Nanobody design against a Bacteroides nucleotidyltransferase domain

This site asks a binder to cover charged and oily surface at once. A cluster of aspartates lies beside aromatic and aliphatic side chains, and carboxylates are costly to shield from water unless they gain polar partners. The target is a polymerase beta nucleotidyltransferase domain-containing protein from Bacteroides, and the binder is a 118-residue nanobody (VHH). All structures and binding outcomes here are computed predictions, not measurements.

Target sequence: MNRVLWQQYGLSEINGKRIMDVFSRFSEVQEAVLFGSRAKGNYRQGSDIDIAVKGTVSKDVLSALLVAFDETVLPYFVDIVVYDHIKNIALKEHIDRVGICIYSAL

Starting nanobody: QVQLQESGGGLVQAGGSLRLSCAASAAIFSTYSMGWYRQAPGKERAAAAAATISGRLRAADSVKGRFTISRDNAKNTVYLQMNSLKPEDTAVYYCAAKNIALGGLEYWGQGTQVTVSS

The two are predicted to dock like this:
């Protein structure tokens, strides 16, 4: 069981659980990696939650993930990119350098 | 230097409409996703509506069907059209810009007050 220190990223434990519960419903998601301002520690109140997903995540699965997050009571937008589809090398390197694994299907 | 400038806030009767504007520099407008966030009295700032550069639209459940975000590329401006306003929409509305490719670099405006009276 992975323990994430959600408060370090400006998120409550209950909101962290809500994020994890969404990913647990999608067997196509093998890992979810937090990146961006929350992972770097320079987020502001209200900042989005930026997540890169790894696995067999098609466009249809990505769309379903976004709908599932929109159905939560999270007060933040969740932005999701599929790691293997990223064309921008600098973004991939950023995720590799500072990304925080928040979910693993192990 | 100011990177984002909100305008268009004010007092409006319940059921009314209001359009907010957020002017951005050309550099921010062309490369950043832009959105609207709000902070009601006594509450934390929360997402309201956003559009990516690619046109993907997001809206919080509380405003779906009532708020519409749009862009005017000639004016480097993002708008929030707010219809069927309710007293609970009373908040300071903030424009923000984010670039995921730059590791989540963010800019935030100063906010504009919207007050919806019953």

Numbering runs sequentially along each chain and follows no antibody scheme. In the starting model, the binder's CDR3 meets target Asp48, Asp50, Asp79, Phe35 and Leu91, while CDR2 meets target Leu66, Asp70 and the stretch from Phe77 to Asp79. The framework lies against the target loops around Gln45 and Pro75. Every mutation is in the binder, and each candidate is made from and compared with the parent sequence, meaning the best design up to that point.

Candidate 1. With Ser54Asp and Arg56Tyr in CDR2, predicted binding improves. Binder position 54 has no steady target contact before or after. Arg56 rests against target Leu66, whereas Tyr56 finds no lasting partner in this model. The pair makes the binder less positive, but the contacts do not explain the gain. Both mutations enter the parent sequence.

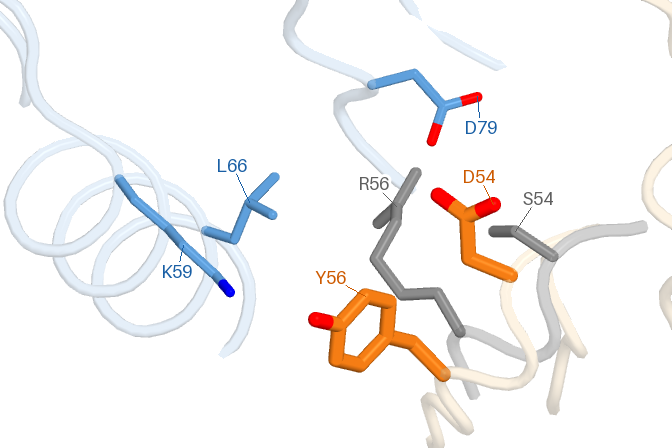
Arg56Tyr and Ser54Asp with target Lys59, Leu66 and Asp79, showing old side chains in gray, new ones in orange and target residues in blue. Throughout, dashed lines are the polar contacts of just the one model drawn; only those that persist from model to model count as bonds in the text.

Candidate 2. Lys98Arg, Ile100Leu and Ala101His in CDR3 together improve predicted affinity. Arg98 keeps the lysine's salt bridges to target Asp48, Asp50 and Asp79. Ile100 packs against target Phe35, and Leu100 extends that contact to Asp50, Asp79 and Val81. His101, like the alanine, only grazes the target near Asn88 and Leu91, and binder Glu106 loses its hydrogen bond to target Ser37. Fuller packing at position 100 may help, though this candidate cannot apportion the credit. All three mutations are carried forward.

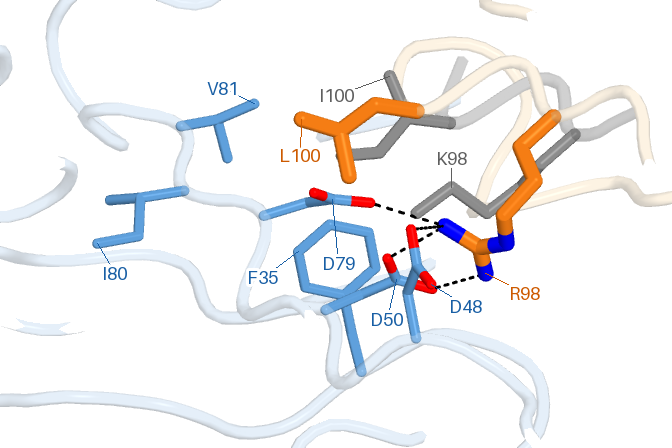
Ile100Leu and Lys98Arg with target Phe35, Asp48, Asp50, Asp79 and Val81.

Candidate 3. For Tyr56Asp, Gly103Leu and Glu106Asp, the predicted binding call is much weaker than for the parent sequence, and no reliable complex emerges. In the parent, Tyr56 brushes target Val67, and Gly103 of CDR3 lies lightly against target Phe35, Gly36, Ser37 and their neighbors, where a leucine may not fit. Shortening Glu106, also in CDR3, could cost its hydrogen bond to target Ser47.

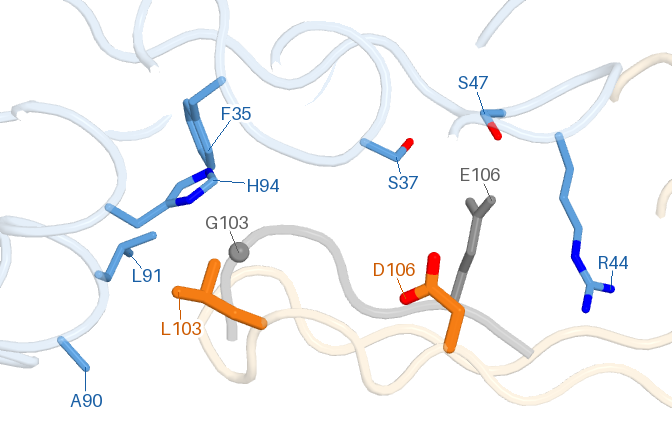
Gly103Leu and Glu106Asp with target Phe35, Ser37, Ser47, Leu91 and His94.

Candidate 4. With Tyr56Phe, Arg58Ala and Leu100Phe, predicted binding weakens sharply and the binder's placement becomes uncertain. In the parent, Arg58 of CDR2 forms salt bridges with target Asp70 and Asp79, lies against Phe77 and hydrogen-bonds to the Val78 backbone. Alanine cannot supply those polar links. A ring at position 100 may also crowd the interface, so the cause is not isolated.

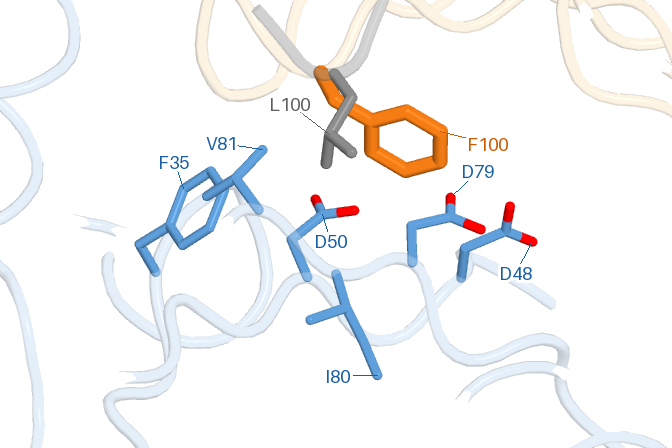
Leu100Phe, laid onto the parent's pose, with target Phe35, Asp50, Asp79 and Val81.

Candidate 5. Ala50Leu, Tyr56Phe and Arg58Phe greatly reduce predicted affinity, leaving no trustworthy pose. Binder Ala50 in CDR2 already touches target Phe77, so leucine may be too large there. Phe58 could in principle pack against the same ring, but it offers no charge to target Asp70 or Asp79.

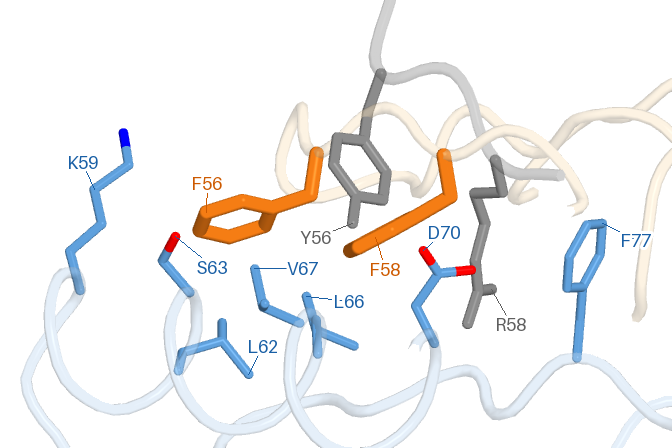
Arg58Phe and Tyr56Phe with target Leu66, Val67, Asp70 and Phe77.

Candidate 6. The computed call on Leu100Pro, His101Phe and Glu106Asp is far below the parent sequence, with no dependable binding geometry. Proline restricts the backbone and may distort CDR3 where Leu100 meets target Phe35 and Val81. The loss of histidine's light contacts or glutamate's reach to target Ser47 could also contribute.

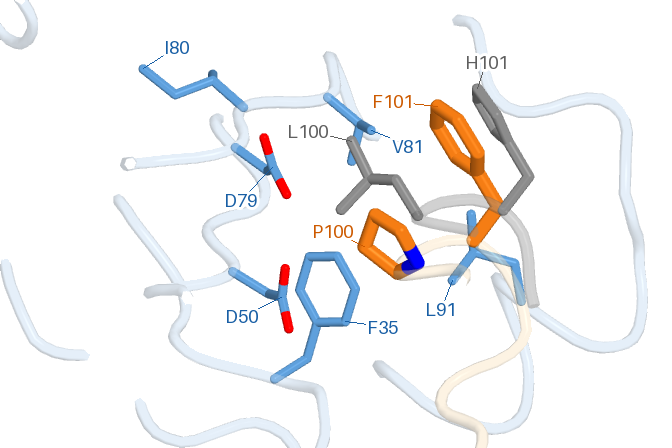
Leu100Pro and His101Phe with target Phe35, Val81 and Leu91.

Candidate 7. With Leu100Tyr alone, predicted binding weakens greatly. The tyrosine still touches target Phe35 and Val81 and reaches Leu91, but gives up the leucine's packing against Asp50 and Asp79. New hydrogen bonds, from the binder's Gly103 backbone to target Lys40 and from Glu106 to target Ser37, do not compensate. The ring appears too large to sit where leucine does.

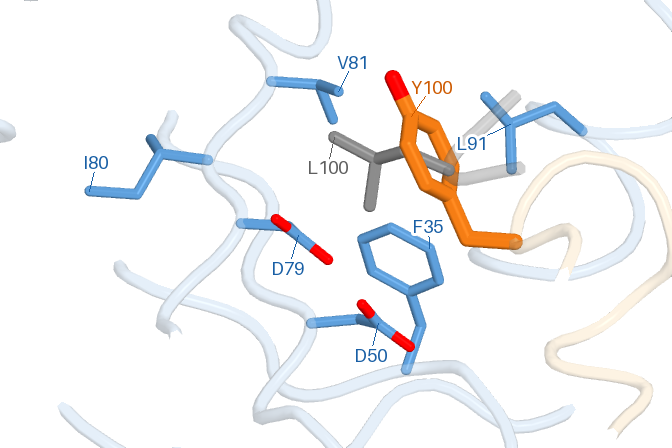
Leu100Tyr with target Phe35, Asp50, Asp79, Val81 and Leu91.

Candidate 8. Arg98Lys lowers predicted affinity. Lysine still forms salt bridges with target Asp48, Asp50 and Asp79, and binder Glu106 regains its bond to target Ser37, so the contacts alone do not account for the drop. Arginine's broad, flat guanidinium group plausibly serves clustered carboxylates better than a compact amine does. This single reversion supports a role for Arg98 in the gain of candidate 2.

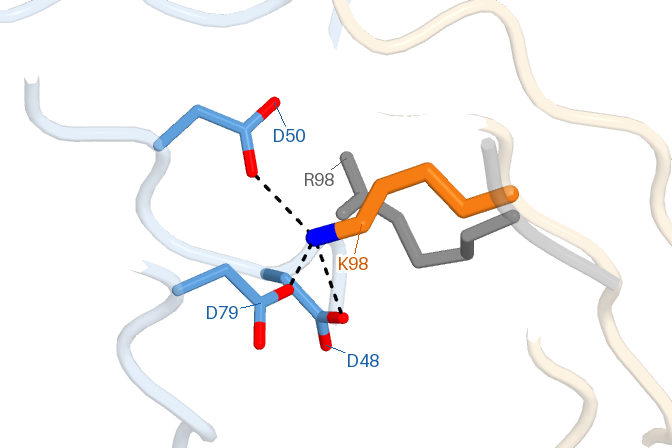
Arg98Lys with target Asp48, Asp50 and Asp79.

Candidate 9. For Arg58Leu, the predicted call is far weaker, and the binder cannot be placed with confidence. Leucine retains hydrocarbon that might meet target Phe77, but cannot pair with Asp70, Asp79 or the Val78 backbone. This mutation is sufficient by itself to undo the modelled complex, which suggests that those polar links anchor CDR2.

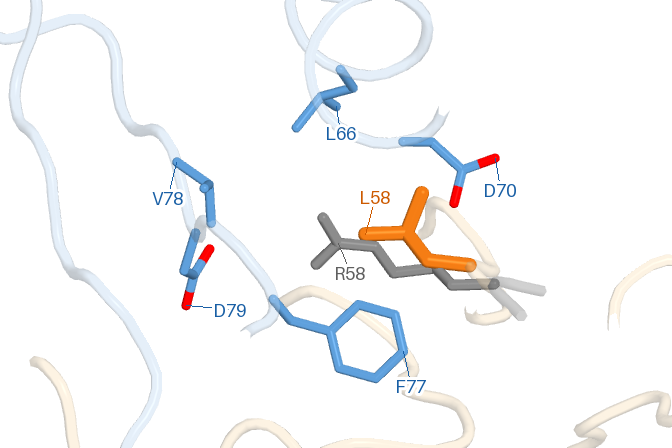
Arg58Leu with target Asp70, Phe77, Val78 and Asp79.

Candidate 10. With Arg58Lys, predicted binding falls steeply. Lysine preserves the contact with target Phe77 and the salt bridge to Asp79, but loses Asp70 and the hydrogen bond to the Val78 backbone. Positive charge alone seems insufficient: arginine's longer reach and several hydrogen-bond donors probably let it join partners that lysine cannot span.

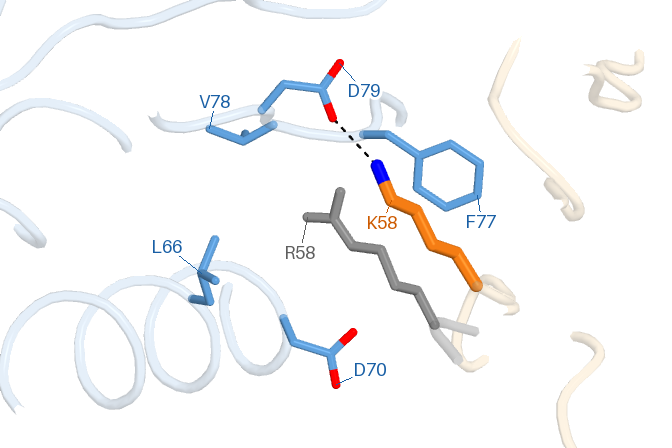
Arg58Lys with target Asp70, Phe77, Val78 and Asp79.

Candidate 11. Arg58Leu combined with Leu100Tyr severely weakens predicted affinity and yields no credible pose. The pair removes the charge facing target Asp70 and Asp79 and adds bulk beside Phe35. Each mutation is damaging alone, and neither rescues the other.

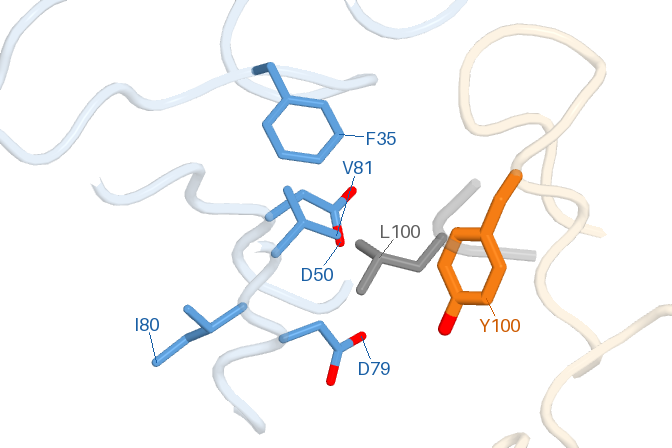
Leu100Tyr, laid onto the parent's pose, with target Phe35, Asp50, Asp79 and Val81.

Candidate 12. The computed call on Asn99Glu and Leu100Tyr is much poorer than the parent sequence. CDR3 position 99 makes no steady target contact with either side chain. Tyr100 now lies against target Phe35, Leu91 and His94 and hydrogen-bonds to Asp50, leaving Asp79 and Val81. Framework Arg45 and Ala46 also lose their packing on target Gly46 and Pro75, respectively. The tyrosine may again be displaced by its size, while the glutamate's share is unknown.

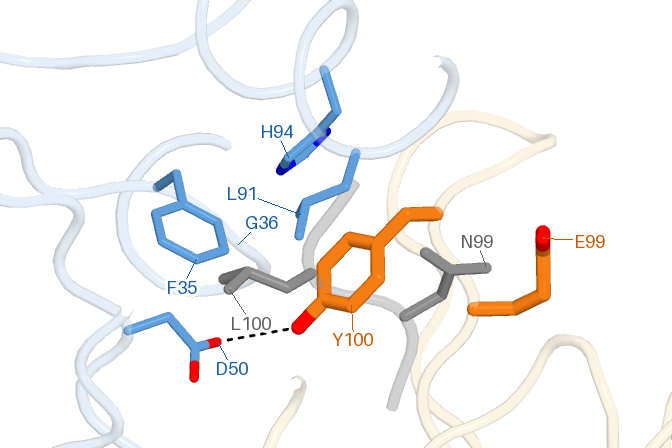
Leu100Tyr and Asn99Glu, with the parent laid onto the new pose, beside target Phe35, Asp50, Leu91 and His94.

Candidate 13. With Tyr56Leu, Arg98Lys and Gly104Asp, predicted binding drops substantially. Leu56 only skims target Leu66. In CDR3, Asp104 trades glycine's faint contacts with target Phe35 and Asp50 for a salt bridge to Lys40, and framework Tyr37 gains packing on target Phe77. Lys98, however, stays paired with target Asp50 while losing its salt bridges to Asp48 and Asp79. The new ion pair may come at the expense of the central ones.

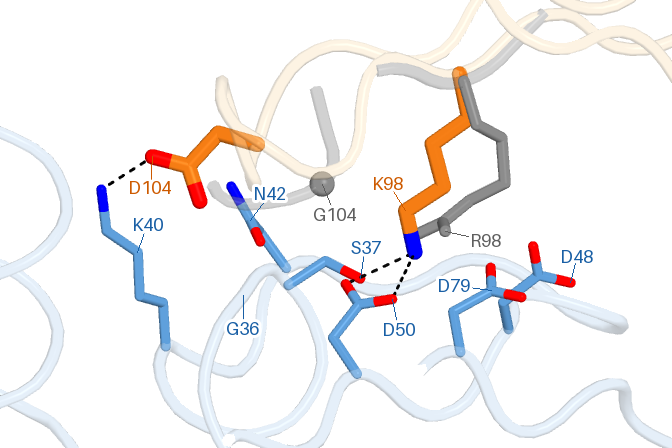
Arg98Lys and Gly104Asp with target Lys40, Asp48, Asp50 and Asp79.

Candidate 14. Leu102Asp in CDR3 strongly reduces predicted affinity. Neither side chain holds a steady target contact, and binder Glu106 even gains a hydrogen bond to target Ser37, so the contacts leave this result unexplained. An altered loop shape or longer-range repulsion from the target's aspartates is possible.

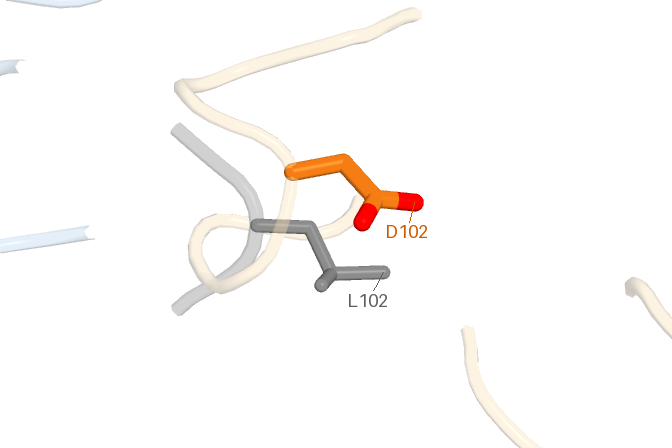
Leu102Asp, with no target residue close enough to be drawn.

Candidate 15. For Leu100Arg and Gly103Asp, the predicted call is far worse, with no well-defined complex. Arginine might seem suited to target Asp50 and Asp79, but Arg98 already pairs with them, and position 100 also faces the nonpolar Phe35 and Val81. Asp103 adds bulk and negative charge near target Asp50. Either mutation could be responsible.

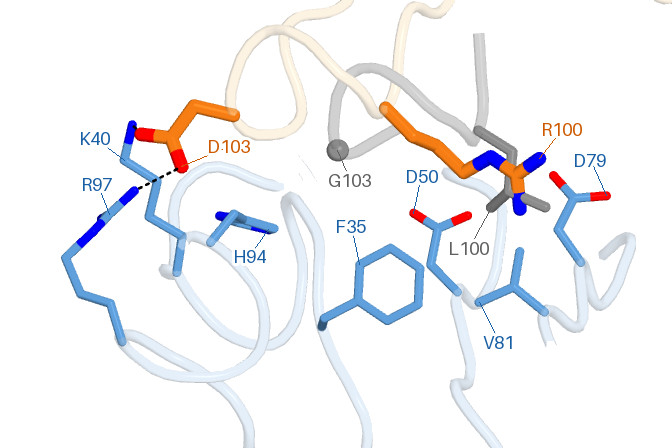
Leu100Arg and Gly103Asp with target Phe35, Asp50, Asp79 and Val81.

Candidate 16. With Tyr56Arg, predicted binding holds about steady. The restored arginine packs against target Leu66, replacing tyrosine's marginal contact with Val67. This position evidently accepts either residue, which hints that Ser54Asp matters in candidate 1, although CDR3 differs between the two comparisons. The parent sequence keeps Tyr56.

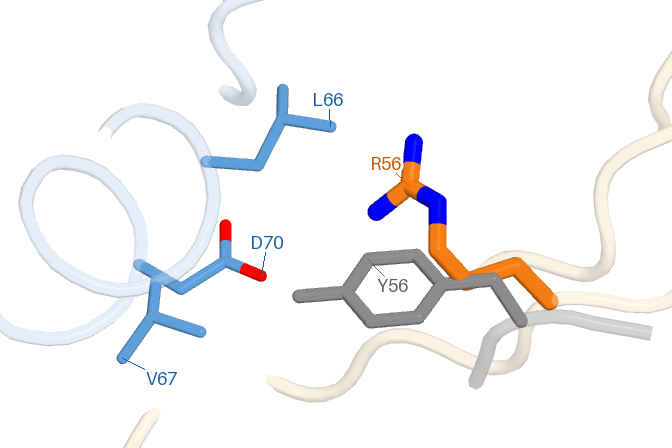
Tyr56Arg with target Leu66, Val67 and Asp70.

Candidate 17. Ala50Pro, Leu100Ser and Gly104Asp cut predicted affinity heavily, and the pose is unresolved. Proline could disturb the binder's backbone beside target Phe77, serine offers little nonpolar surface to Phe35 and Val81, and Asp104 puts an acid near target Asp50. Their effects cannot be separated.

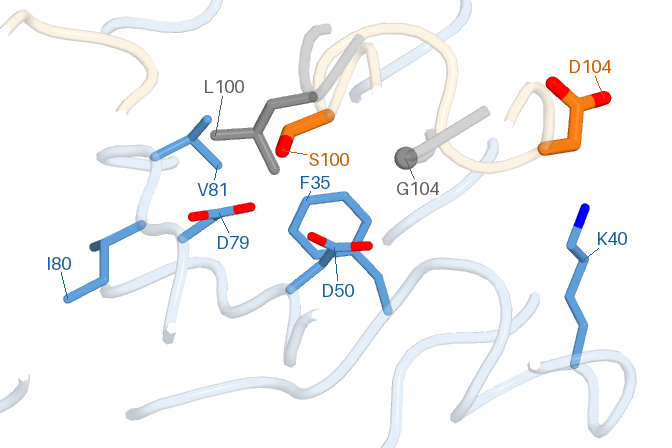
Leu100Ser and Gly104Asp, laid onto the parent's pose, with target Phe35, Lys40, Asp50 and Val81.

Candidate 18. The computed call on Arg58Met, Arg98His and Glu106Thr is much weaker, without a convincing docked structure. Methionine is uncharged and histidine is mostly neutral at physiological pH, so the salt bridges of both arginines to the target's aspartates probably disappear. Threonine may also fall short of target Ser47.

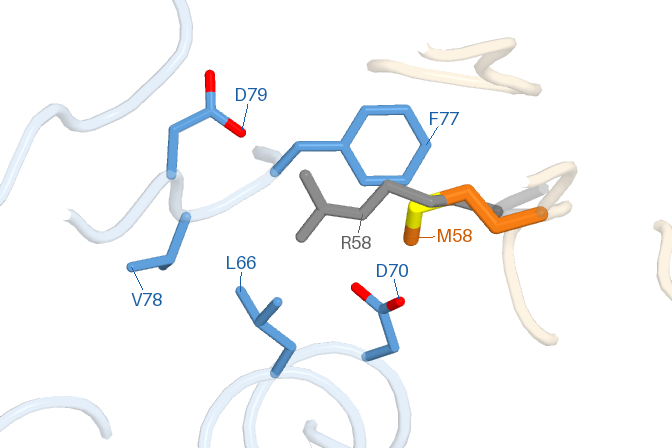
Arg58Met, laid onto the parent's pose, with target Asp70, Phe77, Val78 and Asp79.

Candidate 19. With Leu100Val, predicted binding improves. Valine retains leucine's contacts with target Phe35, Asp50, Asp79 and Val81. Elsewhere, binder Tyr37 gains packing against target Phe77, and Arg58 against target Asp70. The smaller nonpolar side chain may fill this spot adequately while letting the rest of the binder settle closer. The mutation is kept.

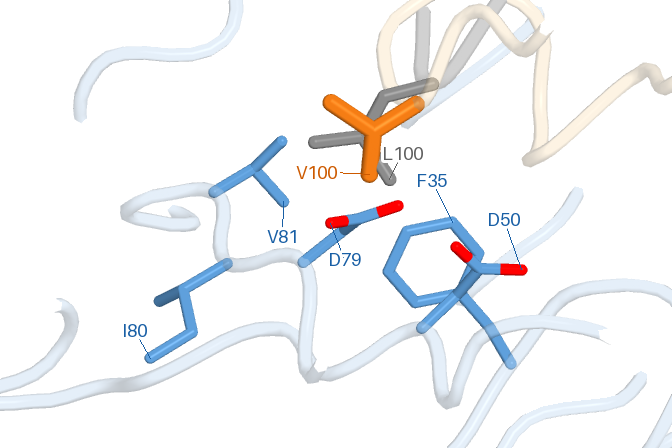
Leu100Val with target Phe35, Asp50, Asp79 and Val81.

Candidate 19 is the best design overall, with a confidently modelled interface and much better predicted binding than the start. It carries Ser54Asp, Arg56Tyr, Lys98Arg, Ile100Val and Ala101His.

Final nanobody: QVQLQESGGGLVQAGGSLRLSCAASAAIFSTYSMGWYRQAPGKERAAAAAATIDGYLRAADSVKGRFTISRDNAKNTVYLQMNSLKPEDTAVYYCAARNVHLGGLEYWGQGTQVTVSS

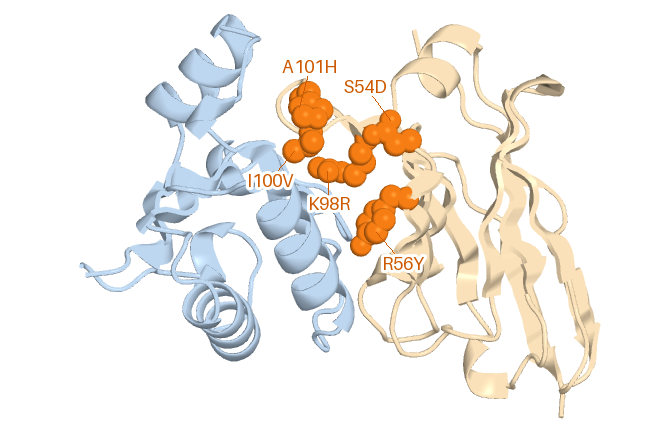
The final complex, with the target in pale blue, the binder in pale orange and side chains that differ from the start as orange spheres.

The predictions favor arginine at two binder positions. Arg58 links target Asp70, Asp79 and the Val78 backbone while resting on Phe77, and Arg98 engages target Asp48, Asp50 and Asp79. Lysine is a poorer substitute at both, especially at 58. Binder position 100 favors a compact aliphatic side chain against target Phe35 and Val81, with valine ahead of leucine and tyrosine far behind.

Supporting contacts in the final model come from binder Ala47 against target Pro75 through Phe77, Ala50 against Phe77, Tyr37 with Asp48 and Phe77, Glu106 with Ser47, and Gln39, Arg45 and Trp108 along the target loop from Arg44 to Gly46. These are not tested individually. Binder position 56 accepts arginine or tyrosine, and the tyrosine ends up touching target Leu66 and hydrogen-bonding to Asp70.

The predictions argue against replacing either anchoring arginine, putting an aromatic ring at position 100, or introducing aspartate at position 102, even though that position has no steady target contact. Ala50, Gly103 and Gly104 of the binder are also best left small, with the caveat that their replacements fare badly only in combinations and are never tried alone.